The target was a DUF3572 family protein from Sphingomonas, possibly a single domain of it.

Target sequence: MPVTTPTDAVSLGLIALATAVSDERRARRFLNLTGIGTEELRARAADPAILAALIRFLEAFEPDLVEVAGEIGVKPDELVAARRALEEAEQQ

Starting nanobody, numbered sequentially along the chain: EVQLVESGGGLVQPGGSLRLSCTTSTSISDFILLGWYRQAPGKQRELVASITLNGSTLYADSMKGRFTISRDNARNTVFLEMNNLTTEDTAVYYCNAKSWSSEGVVDSYWGQGTQVTVSS

Co-folded model of the target and the binder:
Amino acid sequence: MPVTTPTDAVSLGLIALATAVSDERRARRFLNLTGIGTEELRARAADPAILAALIRFLEAFEPDLVEVAGEIGVKPDELVAARRALEEAEQQ
Amino acid sequence: EVQLVESGGGLVQPGGSLRLSCTTSTSISDFILLGWYRQAPGKQRELVASITLNGSTLYADSMKGRFTISRDNARNTVFLEMNNLTTEDTAVYYCNAKSWSSEGVVDSYWGQGTQVTVSS
């Protein structure tokens, strides 16, 4: 079993972000819920806080979590594990 | 305009191998994510493999160990090496690229697909 590091979690988080926000309606809901603008998202896309917020947004709507996980070829539990690792990196 | 052109598909016997190529009309270093998807008749399109601009890769569980995604930035090309093919791998394979959008958040681009047929 591979050990998930913060770098691995950032990579998976970036893939999840790009996949999730390719759906325009989901992207708009995410930005509206978080108050993040598109320019801030681009500037901070690799920021653990942003990536964790994205995955939490997916966790809040299980169908979205399952759909995005399936699109990128991982189990939903792997996204949840990545979110936990991202939040740990955020705490420093 | 971004264009993606797939090649390398064809007919192969079970156990065989193929290498798919996808050439982009712009620098592939401009994309945050590149990937291969496939769609078999009567099935939904599914991810095969993806690769980030920094080289991190992800594979669908059923593809692990048999398929390899890679990129050659100098040739603006992403590859999918497929080994130990079975009839279950018969599908149209599509290249996908995602970039930051000037109008939305992320733009997604698709190629026209290349047919892979695995048959005795």
């Amino acid at each position: 079993m591979p050990v998930t590091t913060p770098t691995d979690a950032v990579s998976l988080g970036l893939i999840a972000l790009a996949t999730a926000v390719s759906d325009e309606r989901r992207a708009r809901r995410f930005l509206n819920l978080t108050g993040i603008g598109t320019e801030e998202l681009r500037a901070r896309a690799a920021d653990p806080a942003i990536l964790a917020a994205l995955i939490r947004f997916l966790e809040a709507f299980e169908p979205d979590l399952v759909e995005v996980a399936g699109e990128i070829g991982v189990k939903p539990d792997e996204l949840v594990a990545a979110r936990r690792a991202l939040e740990e990196a955020e705490q420093q | 305009e971004v264009q993606l052109v797939e090649s390398g598909g064809g007919l192969v016997q079970p156990g065989g191998s193929l290498r798919l190529s996808c050439t982009t009309s712009t620098s592939i270093s401009d994309f945050i994510l590149l990937g291969w998807y496939r769609q078999a008749p009567g099935k939904q399109r599914e991810l095969v493999a993806s690769i980030t601009l920094n080289g991190s890769t992800l594979y669908a569980d059923s593809m692990k160990g048999r398929f390899t995604i890679s990129r050659d930035n100098a040739r603006n090309t992403v590859f999918l090496e497929m080994n130990n093919l079975t009839t279950e791998d018969t599908a149209v394979y599509y290249c996908n690229a995602k970039s930051w959008s000037s109008e939305g958040v992320v733009d997604s681009y698709w190629g026209q697909g290349t047919q892979v047929t695995v048959s005795s």

All structures and binding effects described here were computed, not measured.

Round 1 tested Asp30→Ser in the binder's CDR1, where the aspartate had no lasting contact with the target. The mutation was predicted to be tolerated, and the starting design remained the reference. Serine made no contact either, which probably explains why losing the charge mattered so little.

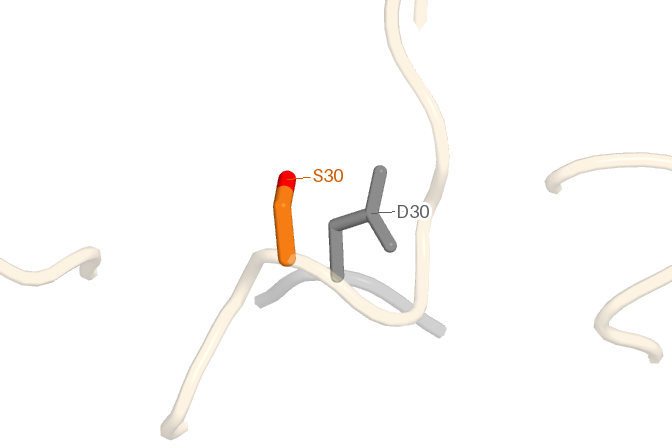
Asp30→Ser, with no target residue near enough to draw; close-ups show the old side chain in gray, the new one in orange and target residues in blue. Here and below, any dashes link polar atoms that lie close in one sampled model; a bond that most other predictions lack is treated as absent in the text.

Round 2 made Val105→Pro in CDR3. The valine had rested against Val21 and Ala27 of the target. The variant scored about level with the reference and was not kept. Proline retained those contacts, and the binder's Val106 now reached target Ser22. Another compact, nonpolar side chain could apparently serve this patch.

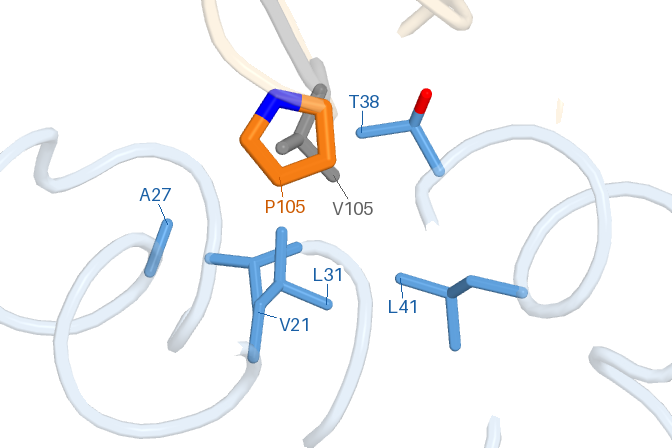
Val105→Pro with target Val21, Ala27, Leu31, Thr38 and Leu41.

Round 3 combined Thr52→Phe + Trp100→Tyr. Thr52, in CDR2, had no stable partner, while Trp100, in CDR3, lay against target Arg42 and Ala45. The pair was far inferior by the score and was dropped. No reliable binding arrangement emerged. Tyrosine may have covered less surface than tryptophan, or phenylalanine may have crowded the interface.

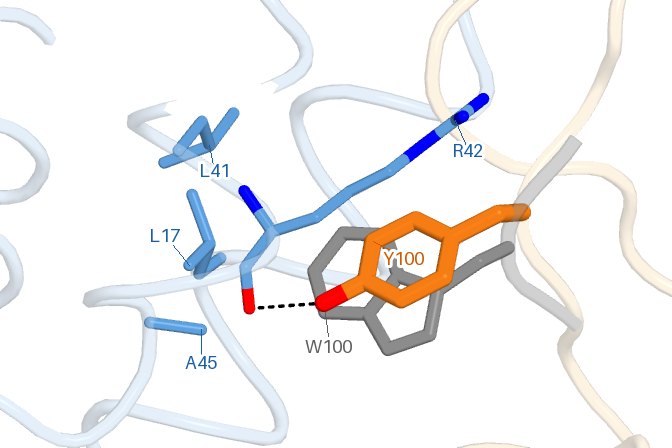
Trp100→Tyr with target Leu17, Leu41, Arg42 and Ala45.

In round 4 the mutations were Ile32→Tyr + Trp100→Glu. Ile32, in CDR1, had grazed target Ala18, and Trp100 had covered Arg42 and Ala45. This was a much poorer predicted binder, so the reference stood. The complex could not be modelled with confidence. Glutamate might in principle pair with arginine, but it lacks the indole's broad nonpolar face; the bulkier residue at 32 could also have been responsible.

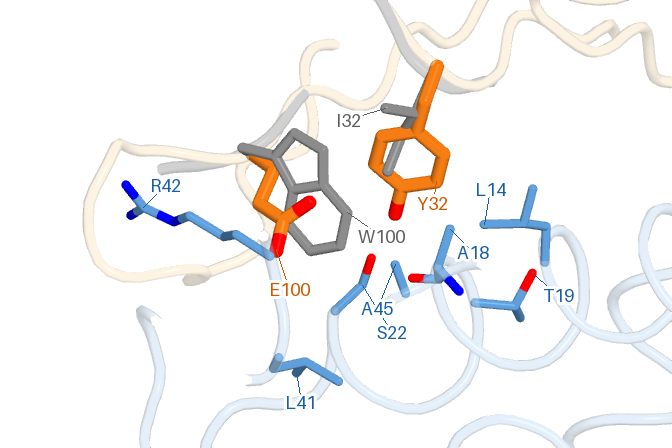
Ile32→Tyr + Trp100→Glu laid onto the reference pose, with target Leu14, Ala18, Leu41, Arg42 and Ala45.

Round 5 introduced Lys98→Arg + Ser102→Glu, both in CDR3. The lysine had leaned on target Ala18, and the serine had brushed Arg42. In silico the variant roughly matched the reference, which was retained. Arginine kept the Ala18 contact and added a hydrogen bond to target Ser22, while Glu102 found no regular partner. The binder's Ser56 also settled against target Ser11. Keeping a long, positive side chain at 98 may have limited the effect.

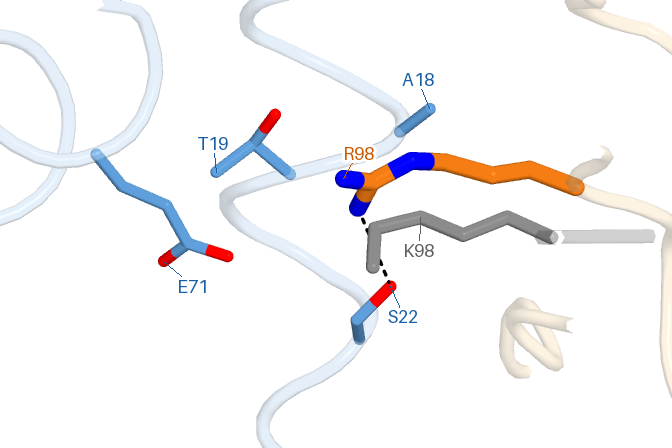
Lys98→Arg with target Ala18, Thr19, Ser22 and Glu71.

Round 6 paired Trp100→Glu + Ser102→Ala, replacing the ring that lay on target Arg42 and Ala45 and the serine at the edge of Arg42. The variant scored far below the reference and was discarded. Its placement on the target was uncertain. Position 102 had just accepted a larger change, so losing the tryptophan was the likelier cause.

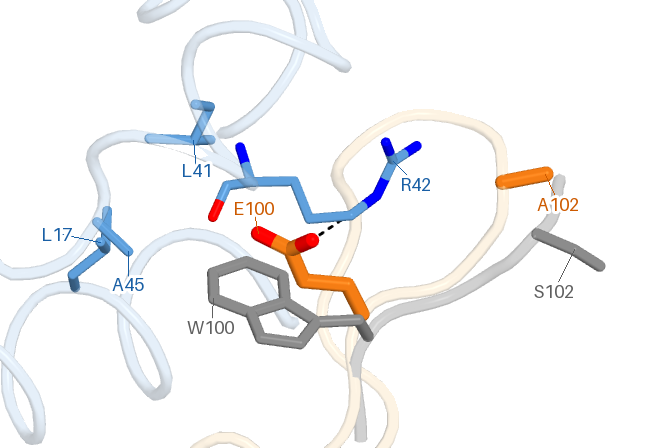
Trp100→Glu + Ser102→Ala with target Leu17, Leu41, Arg42 and Ala45.

Round 7 tried Leu33→Phe + Val105→Ser. Leu33, in CDR1, had contacted target Ile15, and Val105 had contacted Val21 and Ala27. Together they were predicted to be severely damaging, and neither was kept. No dependable complex was obtained. Phenylalanine may have been too large beside the target helix, or serine too polar for a hydrophobic patch.

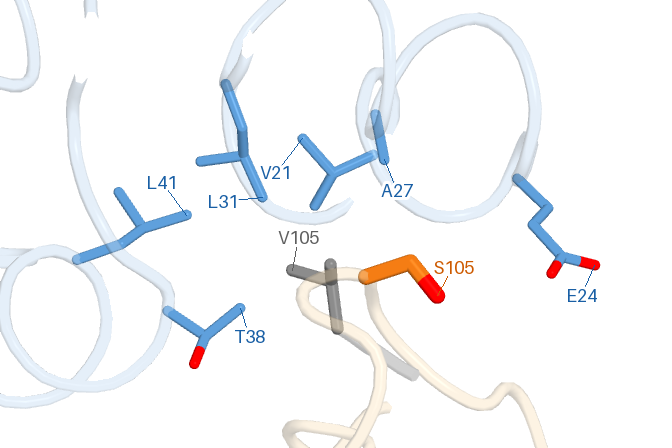
Val105→Ser with target Val21, Glu24, Ala27, Leu31, Thr38 and Leu41.

Round 8 made the single mutation Val106→Tyr, at a CDR3 residue that sat against target Val21. It underperformed the reference by a wide margin in silico and was rejected. The nanobody no longer had a well-defined position on the target. With nothing else changed, the loss belonged to this mutation, plausibly because a large ring could not fit where valine met the helix.

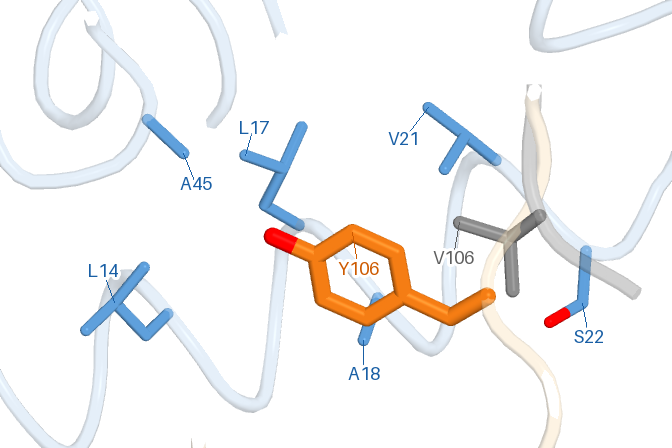
Val106→Tyr with target Leu14, Leu17, Ala18, Val21, Ser22 and Ala45.

Round 9 tested Ser101→Met + Ser102→Gln in CDR3. The backbone of Ser101 had hydrogen-bonded to target Arg42, which Ser102 only skimmed. The result was comparable by the score, leaving the reference unchanged. Both new residues made just glancing contact with Arg42. The hydrogen bond was gone, suggesting that it had contributed little.

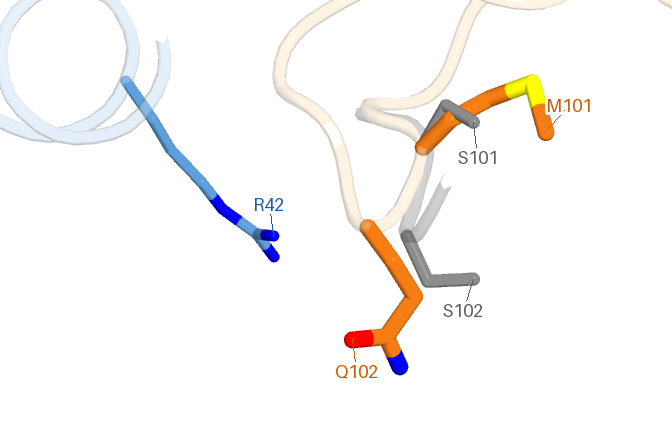
Ser101→Met + Ser102→Gln with target Arg42.

Round 10 combined Leu33→Val + Asp107→Ala. The leucine had rested on target Ile15, while the CDR3 aspartate had no consistent contact. The variant was a better predicted binder and became the reference. Val33 met both Leu14 and Ile15 of the target, and Ala107 lightly touched Ser22. A shorter side chain at 33 may have let the helix sit closer, and removing an unpaired charge may also have helped; the two effects could not be separated.

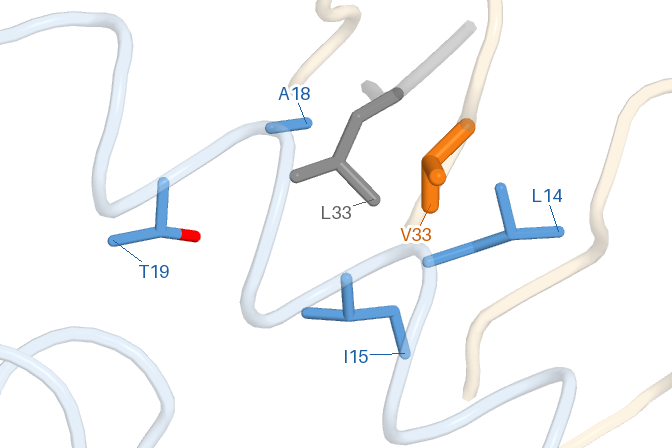
Leu33→Val with target Leu14, Ile15, Ala18 and Thr19.

Round 11 made Ile28→Leu, at a CDR1 position that did not engage the target. It was predicted to be neutral and was not carried forward. Leucine stayed out of the interface too, so exchanging these similar side chains presumably changed little.

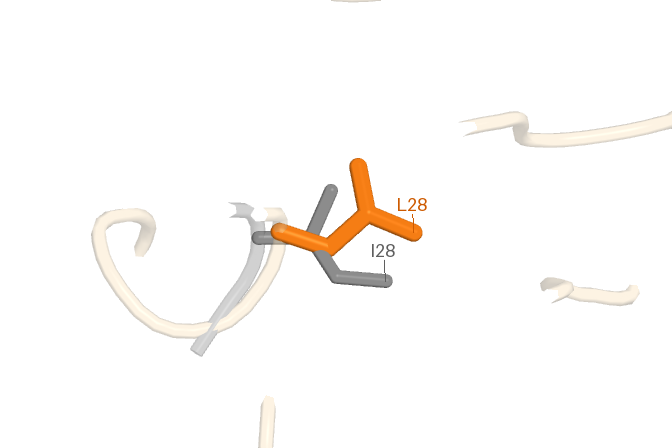
Ile28→Leu, with no target residue close enough to draw.

Round 12 tested Ser56→Gly in CDR2. The serine had hydrogen-bonded to target Ser11 in the starting design, but in the current reference it only brushed Thr7 and Ser11. The variant scored far above the reference and replaced it. Glycine kept merely a faint contact with Ser11, so its own contacts did not explain the gain. Having no side chain, it may have eased a tight approach or allowed a more favorable turn in the loop.

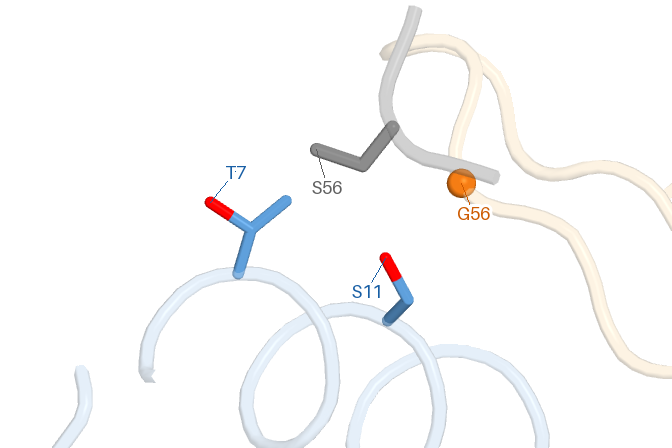
Ser56→Gly with target Thr7 and Ser11.

Round 13 brought Ile28→Leu + Gly104→Val, in CDR1 and CDR3, where neither original residue had a steady partner. The pair performed much like the reference in silico and was left behind. Leu28 again made no contact, while Val104 lay against target Glu24. A nonpolar group beside a charged residue probably offered little.

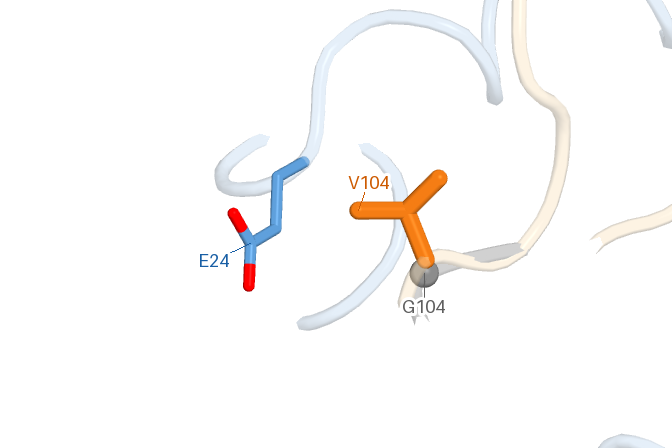
Gly104→Val with target Glu24.

Round 14 made Gly56→Glu, where the glycine had been just within reach of target Ser11. The mutation was predicted to be strongly damaging, and glycine stayed. Glutamate only grazed Thr7 and Ser11, and the binder's framework residue Leu47 lost its contact with target Gly73. Glycine had now outscored both serine and glutamate, consistent with a need for minimal bulk or backbone freedom here.

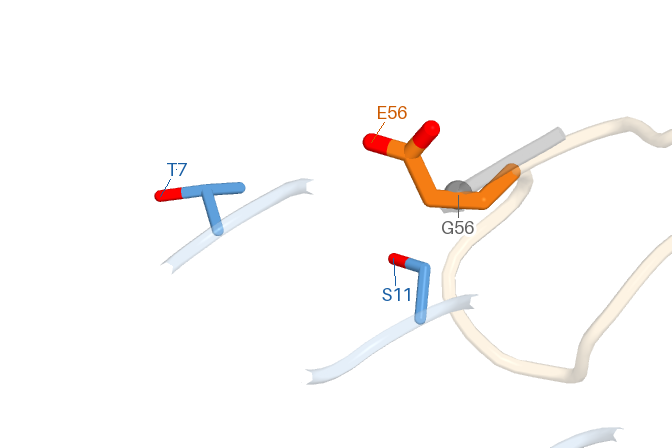
Gly56→Glu with target Thr7 and Ser11.

Round 15 combined Thr52→Ile + Trp100→Tyr. In this reference, Thr52 lay against target Ser11, Leu14 and Ile15, and Trp100 spanned Leu41, Arg42 and Ala45. The variant was markedly inferior by the score and was set aside. Isoleucine preserved the threonine's contacts, but tyrosine held only Arg42, and binder Leu47 came away from target Gly73. The smaller ring's loss of nonpolar contact seemed the likelier cause, although it was not isolated.

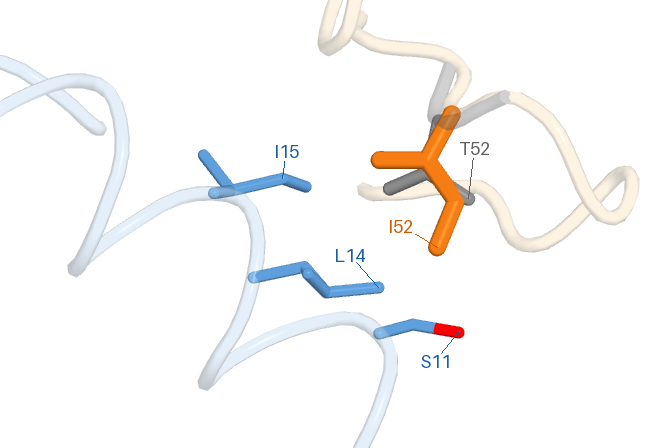
Thr52→Ile with target Ser11, Leu14 and Ile15.

Round 16 tried Ile32→Tyr + Trp100→Asp. Ile32 now nestled against target Leu14 and Ala18, and Trp100 against Leu41, Arg42 and Ala45. The pair scored far below the reference and was not adopted. As in round 4, no trustworthy arrangement was found. A short acid probably could not replace the indole, and tyrosine may have crowded the helix.

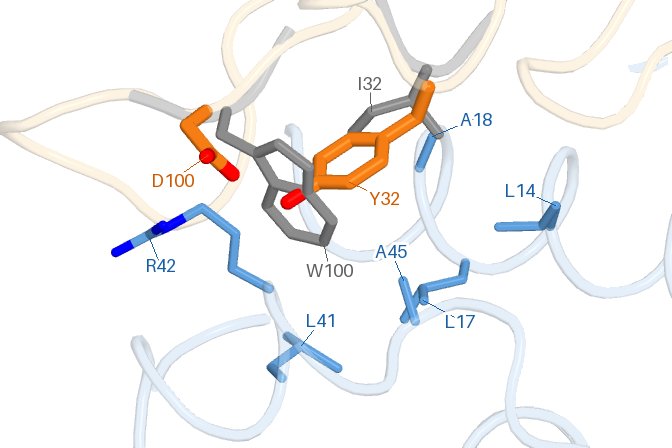
Ile32→Tyr + Trp100→Asp with target Leu14, Leu17, Ala18, Leu41, Arg42 and Ala45.

Round 17 made Leu34→Val + Leu53→Val, in CDR1 and CDR2. Neither leucine had been in regular contact with the target. The variant outperformed the reference in silico and took its place. Val34 still made no contact, Val53 just reached target Leu14, and the binder's Val33 lost its contact with target Ile15. These changes did not account for the gain; one or both valines may have subtly reshaped the loops.

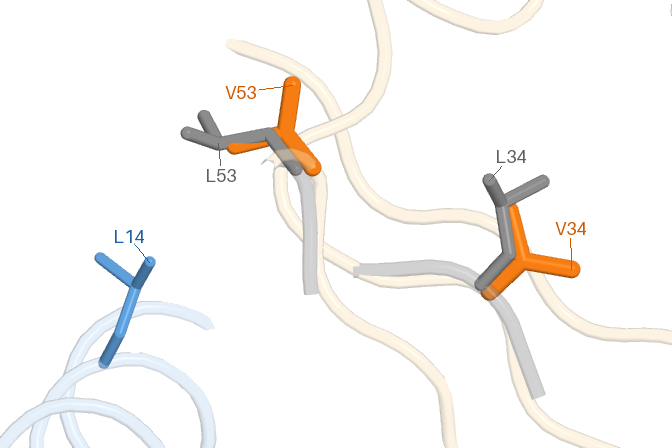
Leu34→Val + Leu53→Val with target Leu14.

Round 18 tested Thr52→Gln + Trp100→Ser. The threonine had rested on target Ile15, and the tryptophan on Leu41, Arg42 and Ala45. This was a far poorer predicted binder, and the reference held. The nanobody bound in a different pose, with Gln52 against target Val74 and hydrogen-bonded to Glu78, and Ser100 against Leu14 and hydrogen-bonded to the backbone of Ser11. Removing the large ring may have released the original arrangement, and the new hydrogen bonds apparently did not compensate.

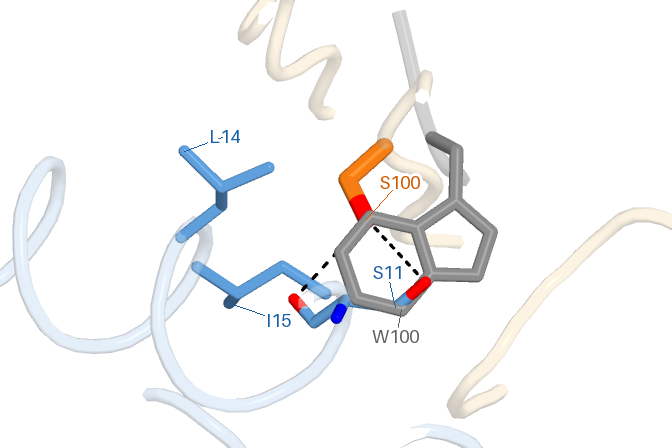
Trp100→Ser with target Ser11, Leu14 and Ile15, the old binder laid onto the variant's pose.

Round 19 introduced Lys98→Gln + Glu103→His in CDR3. Lys98 had run along target Ala18 and Thr19 and formed a salt bridge with Glu71; Glu103 had no lasting contact. The variant was far inferior by the score and was not kept. Glutamine retained Ala18 and hydrogen-bonded to Ser22 but lost the salt bridge, while His103 stayed unengaged. Binder Ile32 lost target Leu14, Tyr37 lost its hydrogen bond to the Glu71 backbone, and Leu47 lost Gly73, although Val33 regained Ile15 and Ser101 its backbone bond to Arg42. Since arginine had been tolerated at 98, losing the positive charge was the likelier cause, though the histidine could not be excluded.

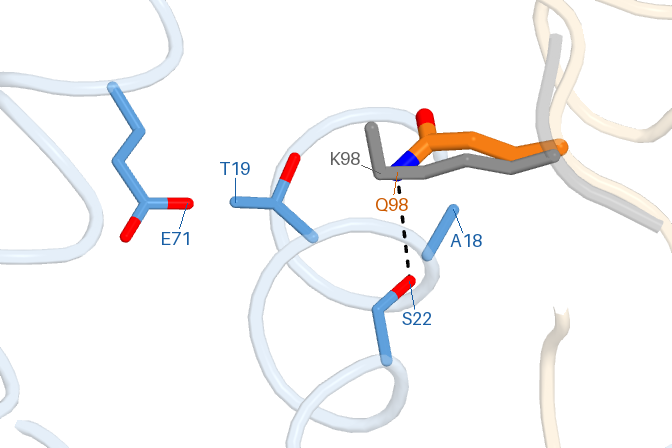
Lys98→Gln with target Ala18, Thr19, Ser22 and Glu71.

The best design overall came from round 17 and carried Leu33→Val + Leu34→Val + Leu53→Val + Ser56→Gly + Asp107→Ala. It scored far above the starting nanobody, and its interface was modelled with confidence.

Final sequence: EVQLVESGGGLVQPGGSLRLSCTTSTSISDFIVVGWYRQAPGKQRELVASITVNGGTLYADSMKGRFTISRDNARNTVFLEMNNLTTEDTAVYYCNAKSWSSEGVVASYWGQGTQVTVSS

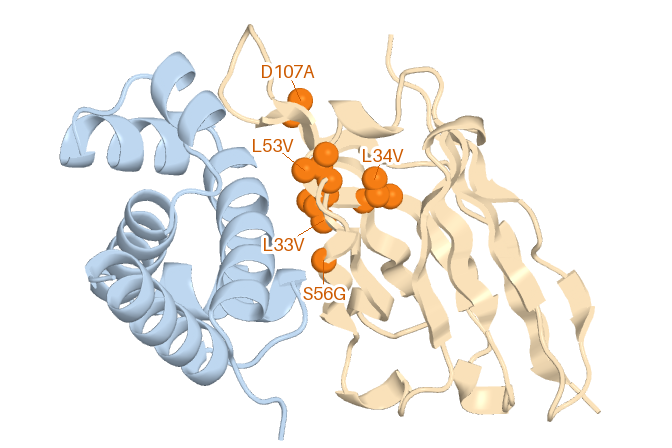
The final complex, with the target in pale blue, the binder in pale orange and the side chains that differ from the start as orange spheres.

Against this target, the predictions favored compact side chains along the helical stretch from Leu14 to Ser22. Binder Ile32 met Leu14 and Ala18, Thr52 and Leu58 met Ile15, and Val106 met Ala18, Val21 and Ser22. Position 105, over target Val21 and Ala27, accepted valine or proline. Every variant that put an aromatic ring at 32, 33, 52 or 106 scored far lower, though only Val106→Tyr was tested alone.

Size was favored at binder position 100, where tryptophan covered target Leu41, Arg42 and Ala45. Variants with tyrosine, glutamate, aspartate or serine there all fared much worse, always alongside a second mutation. Position 98 appeared to need a long, positive side chain within reach of target Glu71. Nearby, framework Tyr37 bonded to the Glu71 backbone, Leu47 lay on Ile72 and Gly73, and Leu58 reached Val74. These binder residues went untested, as did Asp61, whose charge sat close to the like charge of target Glu78.

Elsewhere the predictions favored smaller residues: glycine at 56 most clearly and, as pairs, Val33 with Ala107 and Val34 with Val53. The tolerated changes at 28, 30, 101, 102 and 104 offered little. The changes to avoid were added bulk against the helix, a side chain at 56, and any loss of Trp100 or of the positive charge at 98.